MG134 is an uncharacterized protein from Mycoplasma genitalium. The site addressed here by an antibody Fv combined a helical surface with neighbouring strands and loops, and was rich in acidic residues.

Target sequence: MSFKKIAEMMRQAERETKKKTLAFEQQAFEYNYKNGAIKITILGDLTLKSINIDPVLIDASDKVILEEMIIEATNEAVSDVKTKYDNLVEKTMPKVPGLF

Starting Fv: VH: EVQLQESGPSLVKPSQTLSLTCSVTGDSITRHGWSWIRKFPGNKLEYMGYILSRRYADYHPSLKSRISITRDTSKNQYYLQLNSVTTEDTATYYCASTSGDVWGAGTTVTVSS VL: DIVLTQSPATLSVTPGDSVSLSCRASQSVSRVLHWYQQKSHESPRLLIKYASTLMSGIPSRFSGSGSGTDFTLSINSVETEDFGMYFCQQKFDEPETFGGGTKLEIK

Co-folded model of the target and the binder:
């Protein structure tokens, strides 16, 4: 395999990875926390699109627990999306014998 | 420092209702979510359910028909009620924060004739 | 229900050995996997949350790794106070479930 053909394979792989990561960044993911008590929609670029809170949880006396649940739900969603993104990049990056 | 202590009967007869209390000290029970977990003979742990607010509690599907978790903010306590017990409900019962940071010491309940 | 399978069931070691405990989930739990220690006559103690975050006051010889379905708790240079039961717990999907436990015992 010539060096020029290896270079062409690498450029095409980079274009494919960029195309897939850009598509992923616009993809929406939905997460349910505590059986739907809090529902989060987040994009692959980590933009939060919506938070839905079960109205039963909205009470001034429960402010602190509600705040902690929102933090926990958001952090779980962000962590999962980041893991999915990292897996996408890992699986689409080319493996070229002897070049690395 | 938050501390939890379970209390209630150590022996309950089949078909009766098991009632346990968790007393919370060191913080208000309105600041956290609270759960009940039990450990069967043989070291199997089961997450029974939790309470997040006066009106929001949820339970393990296998227990939903006979379990209730409630709280009393004036006493800083929350409660487990398990109806229609059988010998299979024999376990050590723990109260804990939903985060798992704080656990009670546990109370052993035997269901026997 | 998500089943957590812990292996080995029992692990016999000499103080100073380094060990790894496995927890495998029947389906992905993302990183929402926690590790507990329970010594004889004590309540469970949270060691690690979210697969790898060490709780305050837990010795640095404990570490956790993994995501999805395969998780590992590692103890670098086991000390005598480390013997006891270890449980994993998933809080990703309801009902929350625990593994069957690994008993860490002196050889």
């Amino acid at each position: 395999m010539s060096f020029k053909k290896i270079a062409e394979m690498m450029r095409q792989a980079e274009r494919e990875t960029k195309k897939k990561t850009l598509a992923f960044e616009q993809q929406a993911f939905e997460y349910n926390y505590k059986n739907g008590a809090i529902k989060i929609t987040i994009l692959g670029d980590l933009t939060l699109k919506s938070i839905n809170i079960d109205p039963v949880l909205i009470d001034a006396s429960d402010k602190v627990i509600l705040e902690e649940m929102i933090i926990e739900a958001t952090n779980e969603a962000v962590s999962d999306v980041k893991t999915k993104y990292d897996n996408l990049v890992e699986k689409t990056m080319p493996k070229v014998p002897g070049l690395f | 420092e938050v501390q939890l202590q379970e209390s209630g009967p150590s022996l309950v007869k089949p078909s009766q209702t098991l009632s346990l209390t968790c007393s919370v000290t060191g913080d208000s029970i309105t600041r956290h979510g609270w759960s009940w977990i039990r450990k069967f003979p043989g070291n199997k742990l089961e997450y029974m359910g939790y309470i997040l607010s006066r009106r929001y509690a949820d339970y393990h599907p296998s227990l939903k028909s006979r379990i209730s978790i409630t709280r009393d903010t004036s006493k800083n306590q929350y409660y487990l009620q398990l109806n229609s017990v059988t010998t299979e409900d024999t376990a050590t019962y723990y109260c804990a924060s939903t985060s798992g940071d704080v656990w009670g010491a546990g109370t052993t309940v035997t269901v026997s004739s | 229900d998500i089943v957590l399978t812990q292996s080995p069931a029992t692990l016999s070691v000499t103080p100073g050995d380094s060990v790894s405990l496995s927890c495998r989930a029947s389906q992905s739990v993302s990183r929402v996997l926690h590790w507990y220690q329970q010594k004889s006559h004590e309540s469970p103690r949270l060691l690690i949350k979210y697969a790898s975050t060490l709780m305050s006051g837990i010795p640095s010889r404990f570490s956790g790794s993994g995501s999805g379905t395969d998780f590992t708790l590692s103890i670098n240079s086991v000390e005598t106070e480390d013997f006891g039961m270890y449980f994993c717990q998933q809080k990703f999907d309801e009902p929350e479930t625990f593994g069957g436990g690994t008993k860490l015992e002196i050889k």

Residues are numbered sequentially along each chain; those of the antibody are marked VH or VL, and all others belong to the target. At the outset, CDR-H2 and CDR-L3 surrounded the K34–N35 loop, CDR-H2 also reached L57, D59, D62 and M69, and CDR-L1 and CDR-L2 met the helix bearing E72, E76 and D80. Each design was compared with the parent sequence, the best obtained up to that point. All structures and binding outcomes were computed, and none was measured.

The first design, VL E94->D, shortened a CDR-L3 glutamate that lay against K34 and N35. It was predicted to bind more avidly and became the parent sequence. The aspartate touched only N35, while VH T30 gained a hydrogen bond to the S61 backbone, so the benefit may have come from a small shift in the pose.

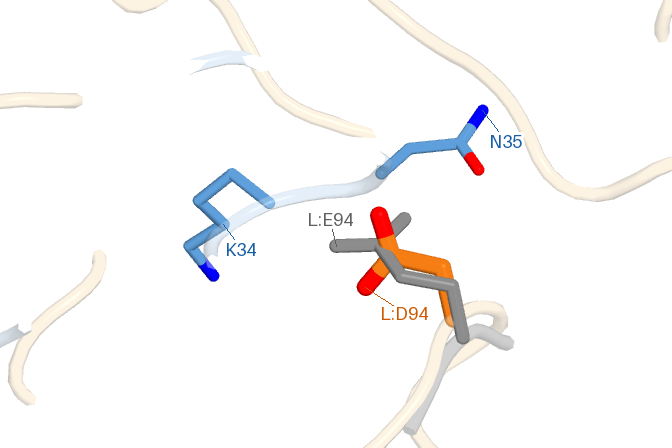
VL E94->D beside K34 and N35, with the old side chain in gray, the new in orange and target residues in blue. Dashes in these pictures mark polar contacts in a single prediction; some don't hold up in repeat predictions, and the text doesn't count them.

VH L52->V and VH S53->W altered adjacent CDR-H2 residues, the leucine contacting K34 and M69 and the serine D62. With both in place, predicted affinity was far lower. No reliable binding mode emerged. Valine may have reached too short or tryptophan crowded the loop, but the two effects could not be separated.

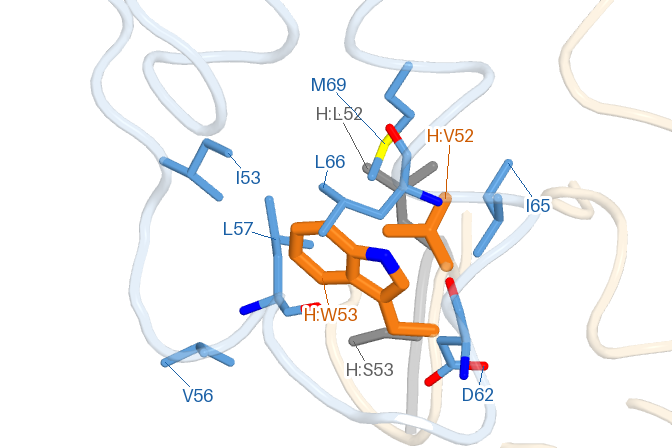
VH L52->V and VH S53->W overlaid on the earlier pose, near L57, D62, I65 and M69.

VH R54->I removed a salt bridge to D59, while VL Y50->W replaced a CDR-L2 tyrosine hydrogen-bonded to E72 and E76. The computed outlook for binding was strongly negative. The Fv could not be placed with confidence, perhaps because two polar contacts with acidic residues had been disturbed at once.

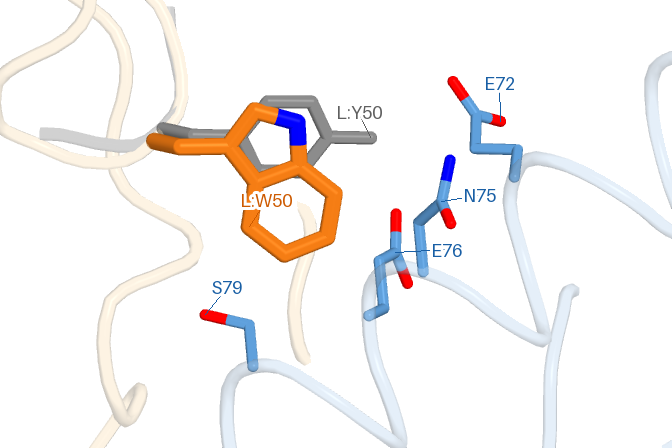
VL Y50->W overlaid on the earlier pose, near E72, N75, E76 and S79.

VL V32->I added one carbon to a CDR-L1 residue resting on E76. Predicted affinity sank far below that of the parent sequence. The model found no dependable pose, suggesting little spare room against this helix.

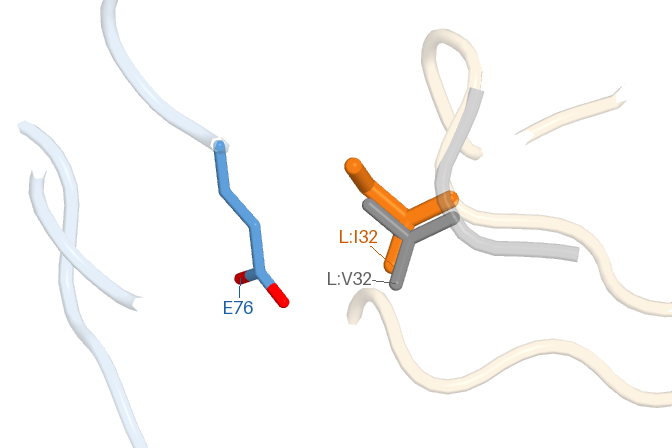
VL V32->I beside E76.

VL Y50->H revisited the tyrosine bonded to E72 and E76, together with VL D94->E at the contact with N35. This design was expected to bind less avidly. Its placement was uncertain; the shorter histidine may have failed to reach the glutamates, although it was not tested alone.

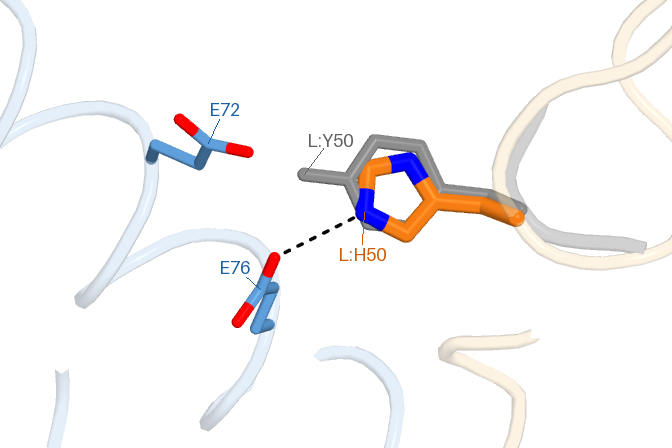
VL Y50->H beside E72 and E76.

VH Y50->E put an acid in place of a CDR-H2 tyrosine that leaned on K34. Modelled affinity was higher, and the mutation entered the parent sequence. The glutamate kept that contact and added a salt bridge to the lysine, a plausible source of the gain. Elsewhere, VL F92 met Y31 and VH T30 lost its bond to S61.

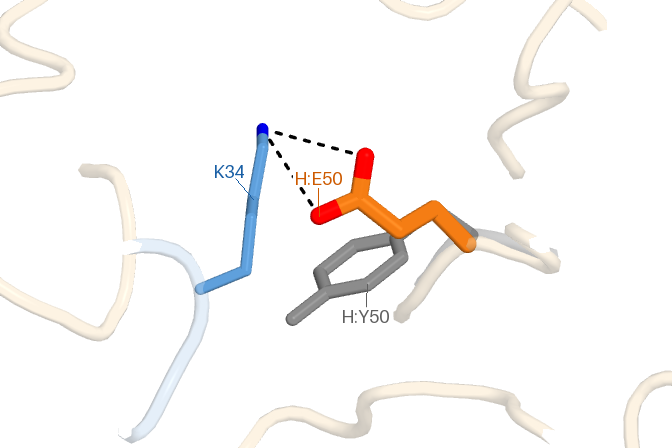
VH Y50->E beside K34.

VH G33->Y introduced a ring at a CDR-H1 glycine that only grazed I65. The predicted effect on binding was highly unfavorable. No convincing complex formed, probably because the space facing the helix could not hold so large a side chain.

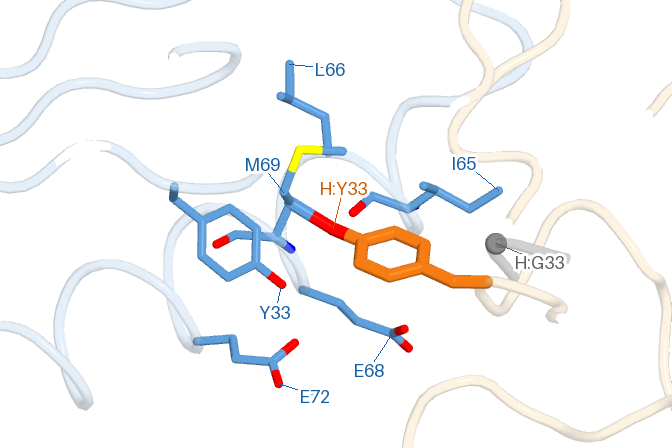
VH G33->Y among Y33, I65, E68, M69 and E72.

VH R54->L was paired with VL D94->E. The arginine had bridged to D59 and bonded through its backbone to D62, while the aspartate touched K34 and hydrogen-bonded to the N35 backbone. Computed affinity fell steeply. Leucine kept only the backbone bond, the glutamate merely touched N35, and VL F92 left Y31. A nonpolar side chain presumably suited the acidic D59 loop poorly.

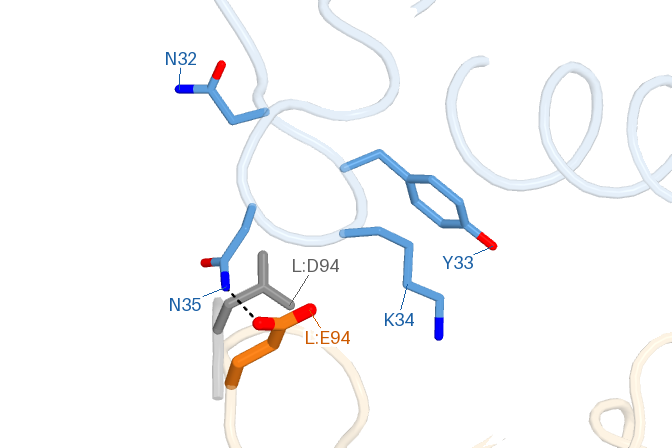
VL D94->E beside N32, Y33, K34 and N35.

The same VL D94->E mutation was then combined with VH S53->G, at a serine that touched L57 and D62 and bonded to the V56 backbone. This design was predicted to bind more avidly, and both mutations were carried forward. Glycine scarcely reached D62, but VH R55 gained hydrogen bonds to the P55 and I58 backbones and VH R54 settled against D59. The glutamate contacted K34 and N35, and VL F92 again left Y31. Glycine may have let CDR-H2 reseat itself, and the result pointed to the leucine as the likelier liability in the previous design.

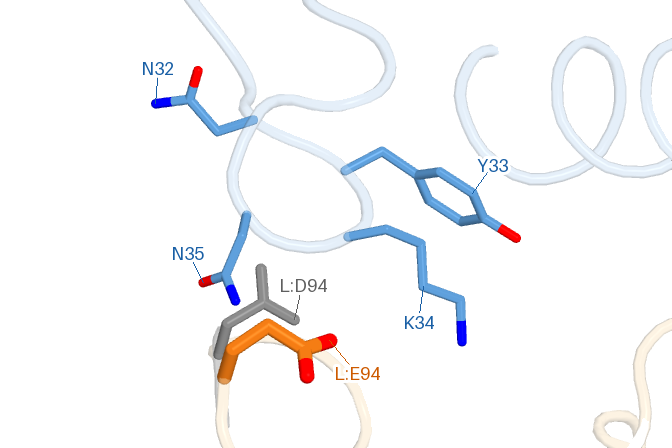
VL D94->E with target residues N32 through N35.

VH R54->K exchanged one base for another at the contact with D59 and D62. Predicted affinity was essentially unchanged, and the parent sequence stood. Lysine reproduced the salt bridge and backbone bond, so either cation appeared adequate.

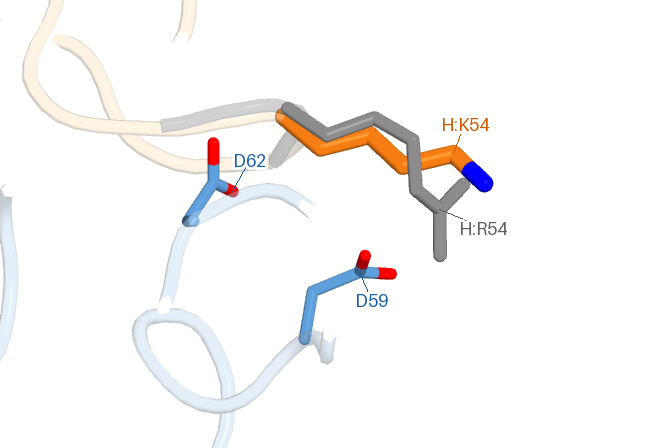
VH R54->K beside D59 and D62.

VH E50->Y gave up the salt bridge to K34, while VH L52->Y enlarged the leucine touching K34 and M69. The computed outlook was positive, and the pair was adopted. VH Y50 bonded to the K34 backbone, VH Y52 extended its packing to I65, and VH Y56 gained backbone bonds to N35 and A37 and a contact with D54. This closer grip on the K34 loop apparently outweighed the lost salt bridge and the loss of the VH R55 hydrogen bonds, though neither mutation could be credited alone.

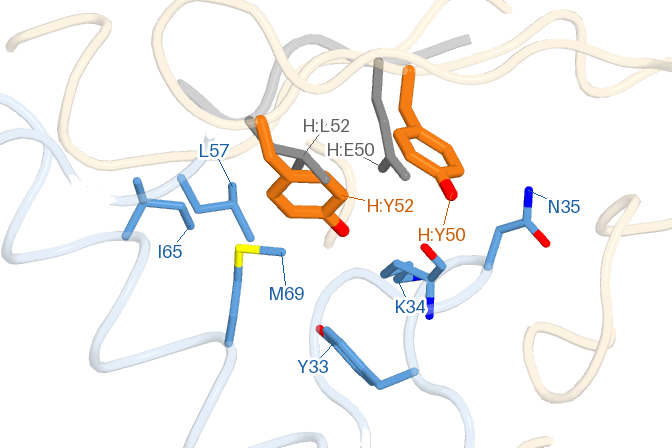
VH E50->Y and VH L52->Y near K34, N35, L57, I65 and M69.

VH G33->V placed a smaller, branched side chain at the glycine near I65. Modelled affinity dropped far below that of the parent sequence. As with tyrosine, no trustworthy pose resulted, implying that the position lacked room or required the backbone freedom of glycine.

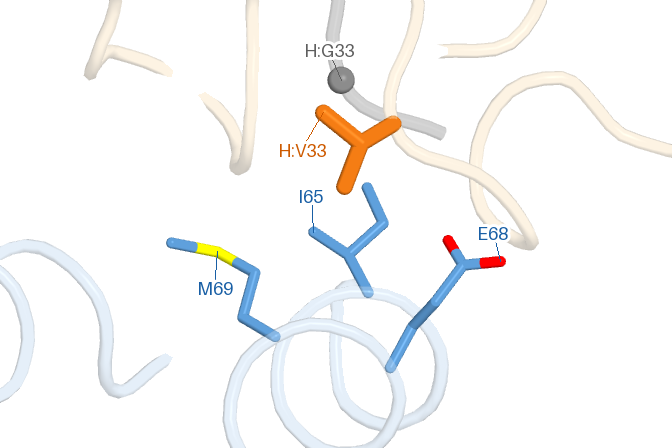
VH G33->V near I65, E68 and M69.

VH D58->E lengthened a CDR-H2 aspartate hydrogen-bonded to N35. The design was expected to bind about as well as the parent sequence, which was retained. Glutamate made the same contacts, and VH T30 regained its bond to S61; N35 seemed to accept either length of acid.

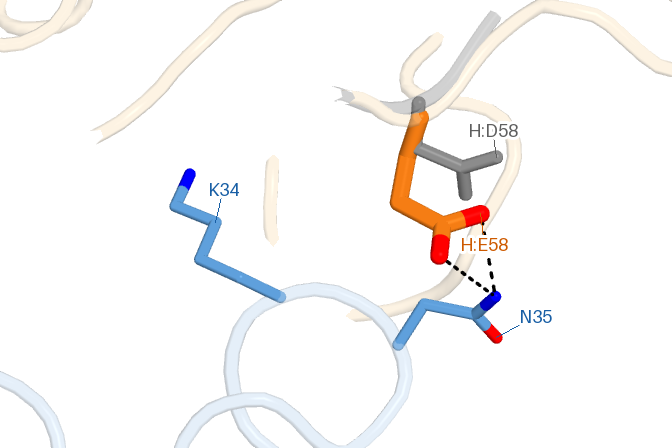
VH D58->E beside K34 and N35.

VH R31->Q changed a CDR-H1 contact with V64, while VH Y56->S removed a ring that lay on A37, D54 and L57 and bonded to the backbone of K34, N35 and A37. With both present, predicted affinity was much lower. Glutamine still touched V64, but serine only brushed V56 and L57. VH Y50 lost its backbone bond, and VH Y52 slid from K34 and I65 to L57. Loss of the ring was thus the more probable cause.

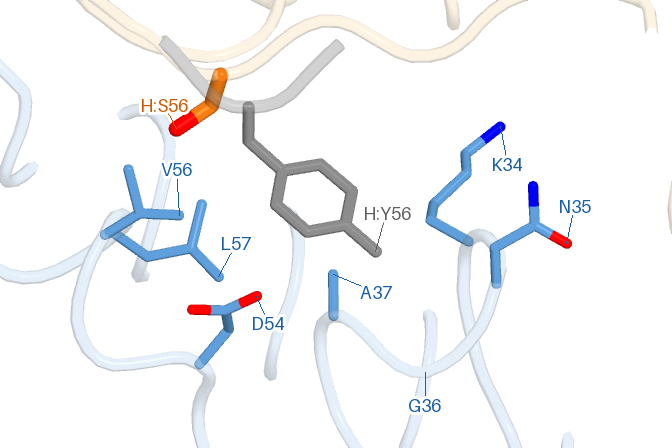
VH Y56->S near K34, N35, A37, D54, V56 and L57.

VH Y52->M substituted a flexible chain for the ring contacting K34, I65 and M69. The computed outlook was negative. Methionine touched the same residues, but VH Y56 lost its bond to N35, hinting that the rigid ring helped to position its neighbours.

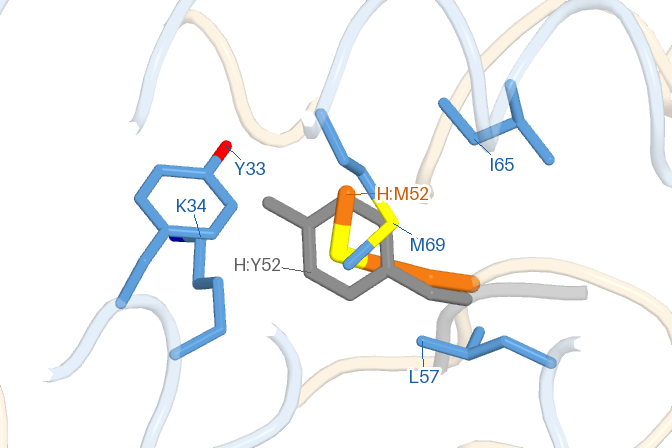
VH Y52->M among K34, L57, I65 and M69.

VH Y50->R replaced the tyrosine that packed against K34 and bonded to its backbone. Predicted affinity fell below that of the parent sequence. Arginine lost that bond and brought a positive charge close to the lysine, while VH Y56 released N35 and touched V56. Repulsion was a reasonable explanation, given the earlier gain with glutamate.

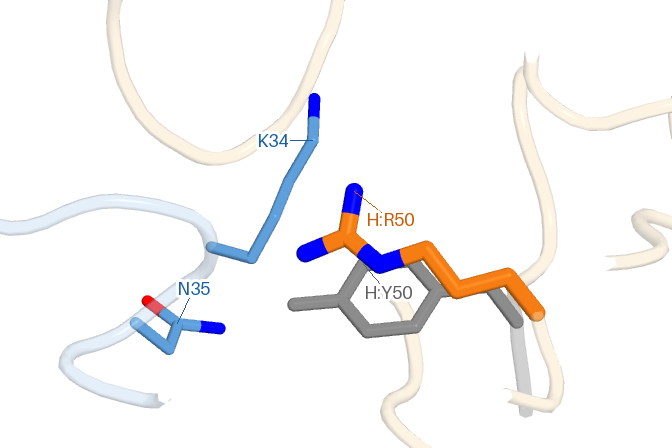
VH Y50->R beside K34 and N35.

VH R55->W altered a CDR-H2 residue lying on V56. The design was predicted to bind about equally well and was not adopted. Tryptophan preserved the contact, while VH R54 lost its salt bridge to D59, which therefore seemed dispensable in this setting.

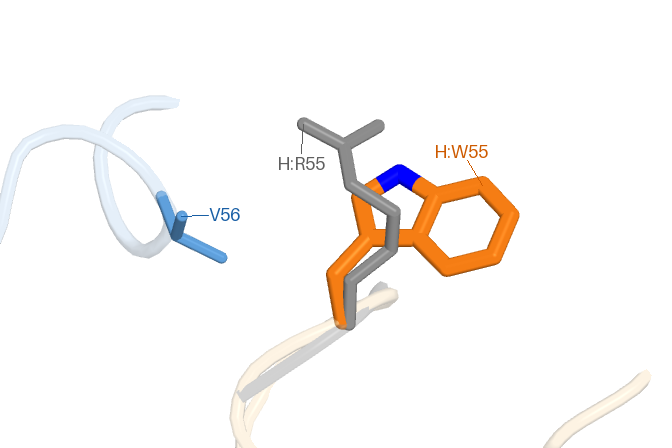
VH R55->W beside V56.

VH T30->Q lengthened a CDR-H1 residue at the fringe of S61, D62 and I65, and VH Y52->R replaced the ring on K34, I65 and M69. Once both were introduced, modelled affinity was far lower. Glutamine bonded to the S61 backbone, and arginine bonded to Y33 and bridged to E72. However, the arginine also sat close to the charge of K34, and VH Y50 and VH Y56 lost backbone bonds to that loop, which probably outweighed the new contacts.

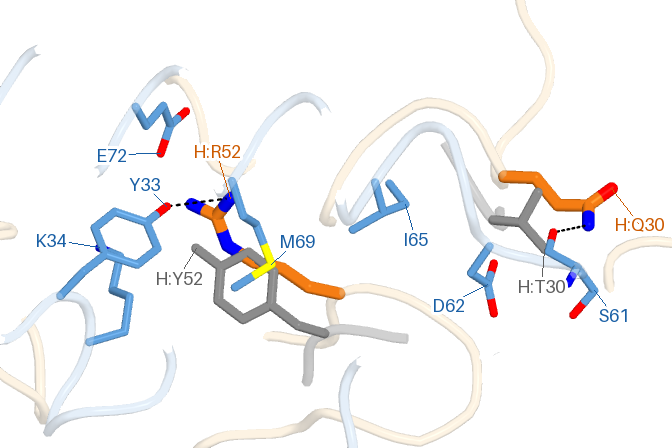
VH T30->Q and VH Y52->R near Y33, K34, S61, M69 and E72.

The best design was the one obtained with VH E50->Y and VH L52->Y. Because VH position 50 and VL position 94 had reverted, it differed from the start only by VH L52->Y and VH S53->G. It was predicted to bind far better than the starting Fv, with a confidently modelled interface.

Best design: VH: EVQLQESGPSLVKPSQTLSLTCSVTGDSITRHGWSWIRKFPGNKLEYMGYIYGRRYADYHPSLKSRISITRDTSKNQYYLQLNSVTTEDTATYYCASTSGDVWGAGTTVTVSS VL: DIVLTQSPATLSVTPGDSVSLSCRASQSVSRVLHWYQQKSHESPRLLIKYASTLMSGIPSRFSGSGSGTDFTLSINSVETEDFGMYFCQQKFDEPETFGGGTKLEIK

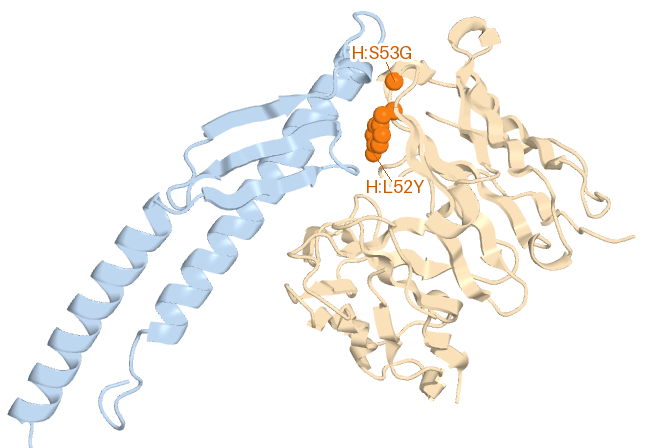
The final complex, with the target in pale blue, the Fv in pale orange and side chains that differ from the start as orange spheres.

Overall, the predictions favored an interface carried by CDR-H2, with tyrosines at VH 50, 52 and 56 holding the K34–A37 backbone and covering L57, I65 and M69. They favored a small residue at VH 53, either base at VH 54, and acids at VH 58 and VL 94 beside N35, whereas VH 55 tolerated both arginine and tryptophan. VL E96 paired with K34 and framework VH R71 with D62, although neither was varied. VH G33, VL V32 and the VL Y50 contact with E76 appeared best left intact. The changes to avoid were added bulk at VH 33 or VL 32, further positive charge beside K34 and, on the evidence of paired mutations, a nonpolar residue at VH 54 or loss of the ring at VH 56.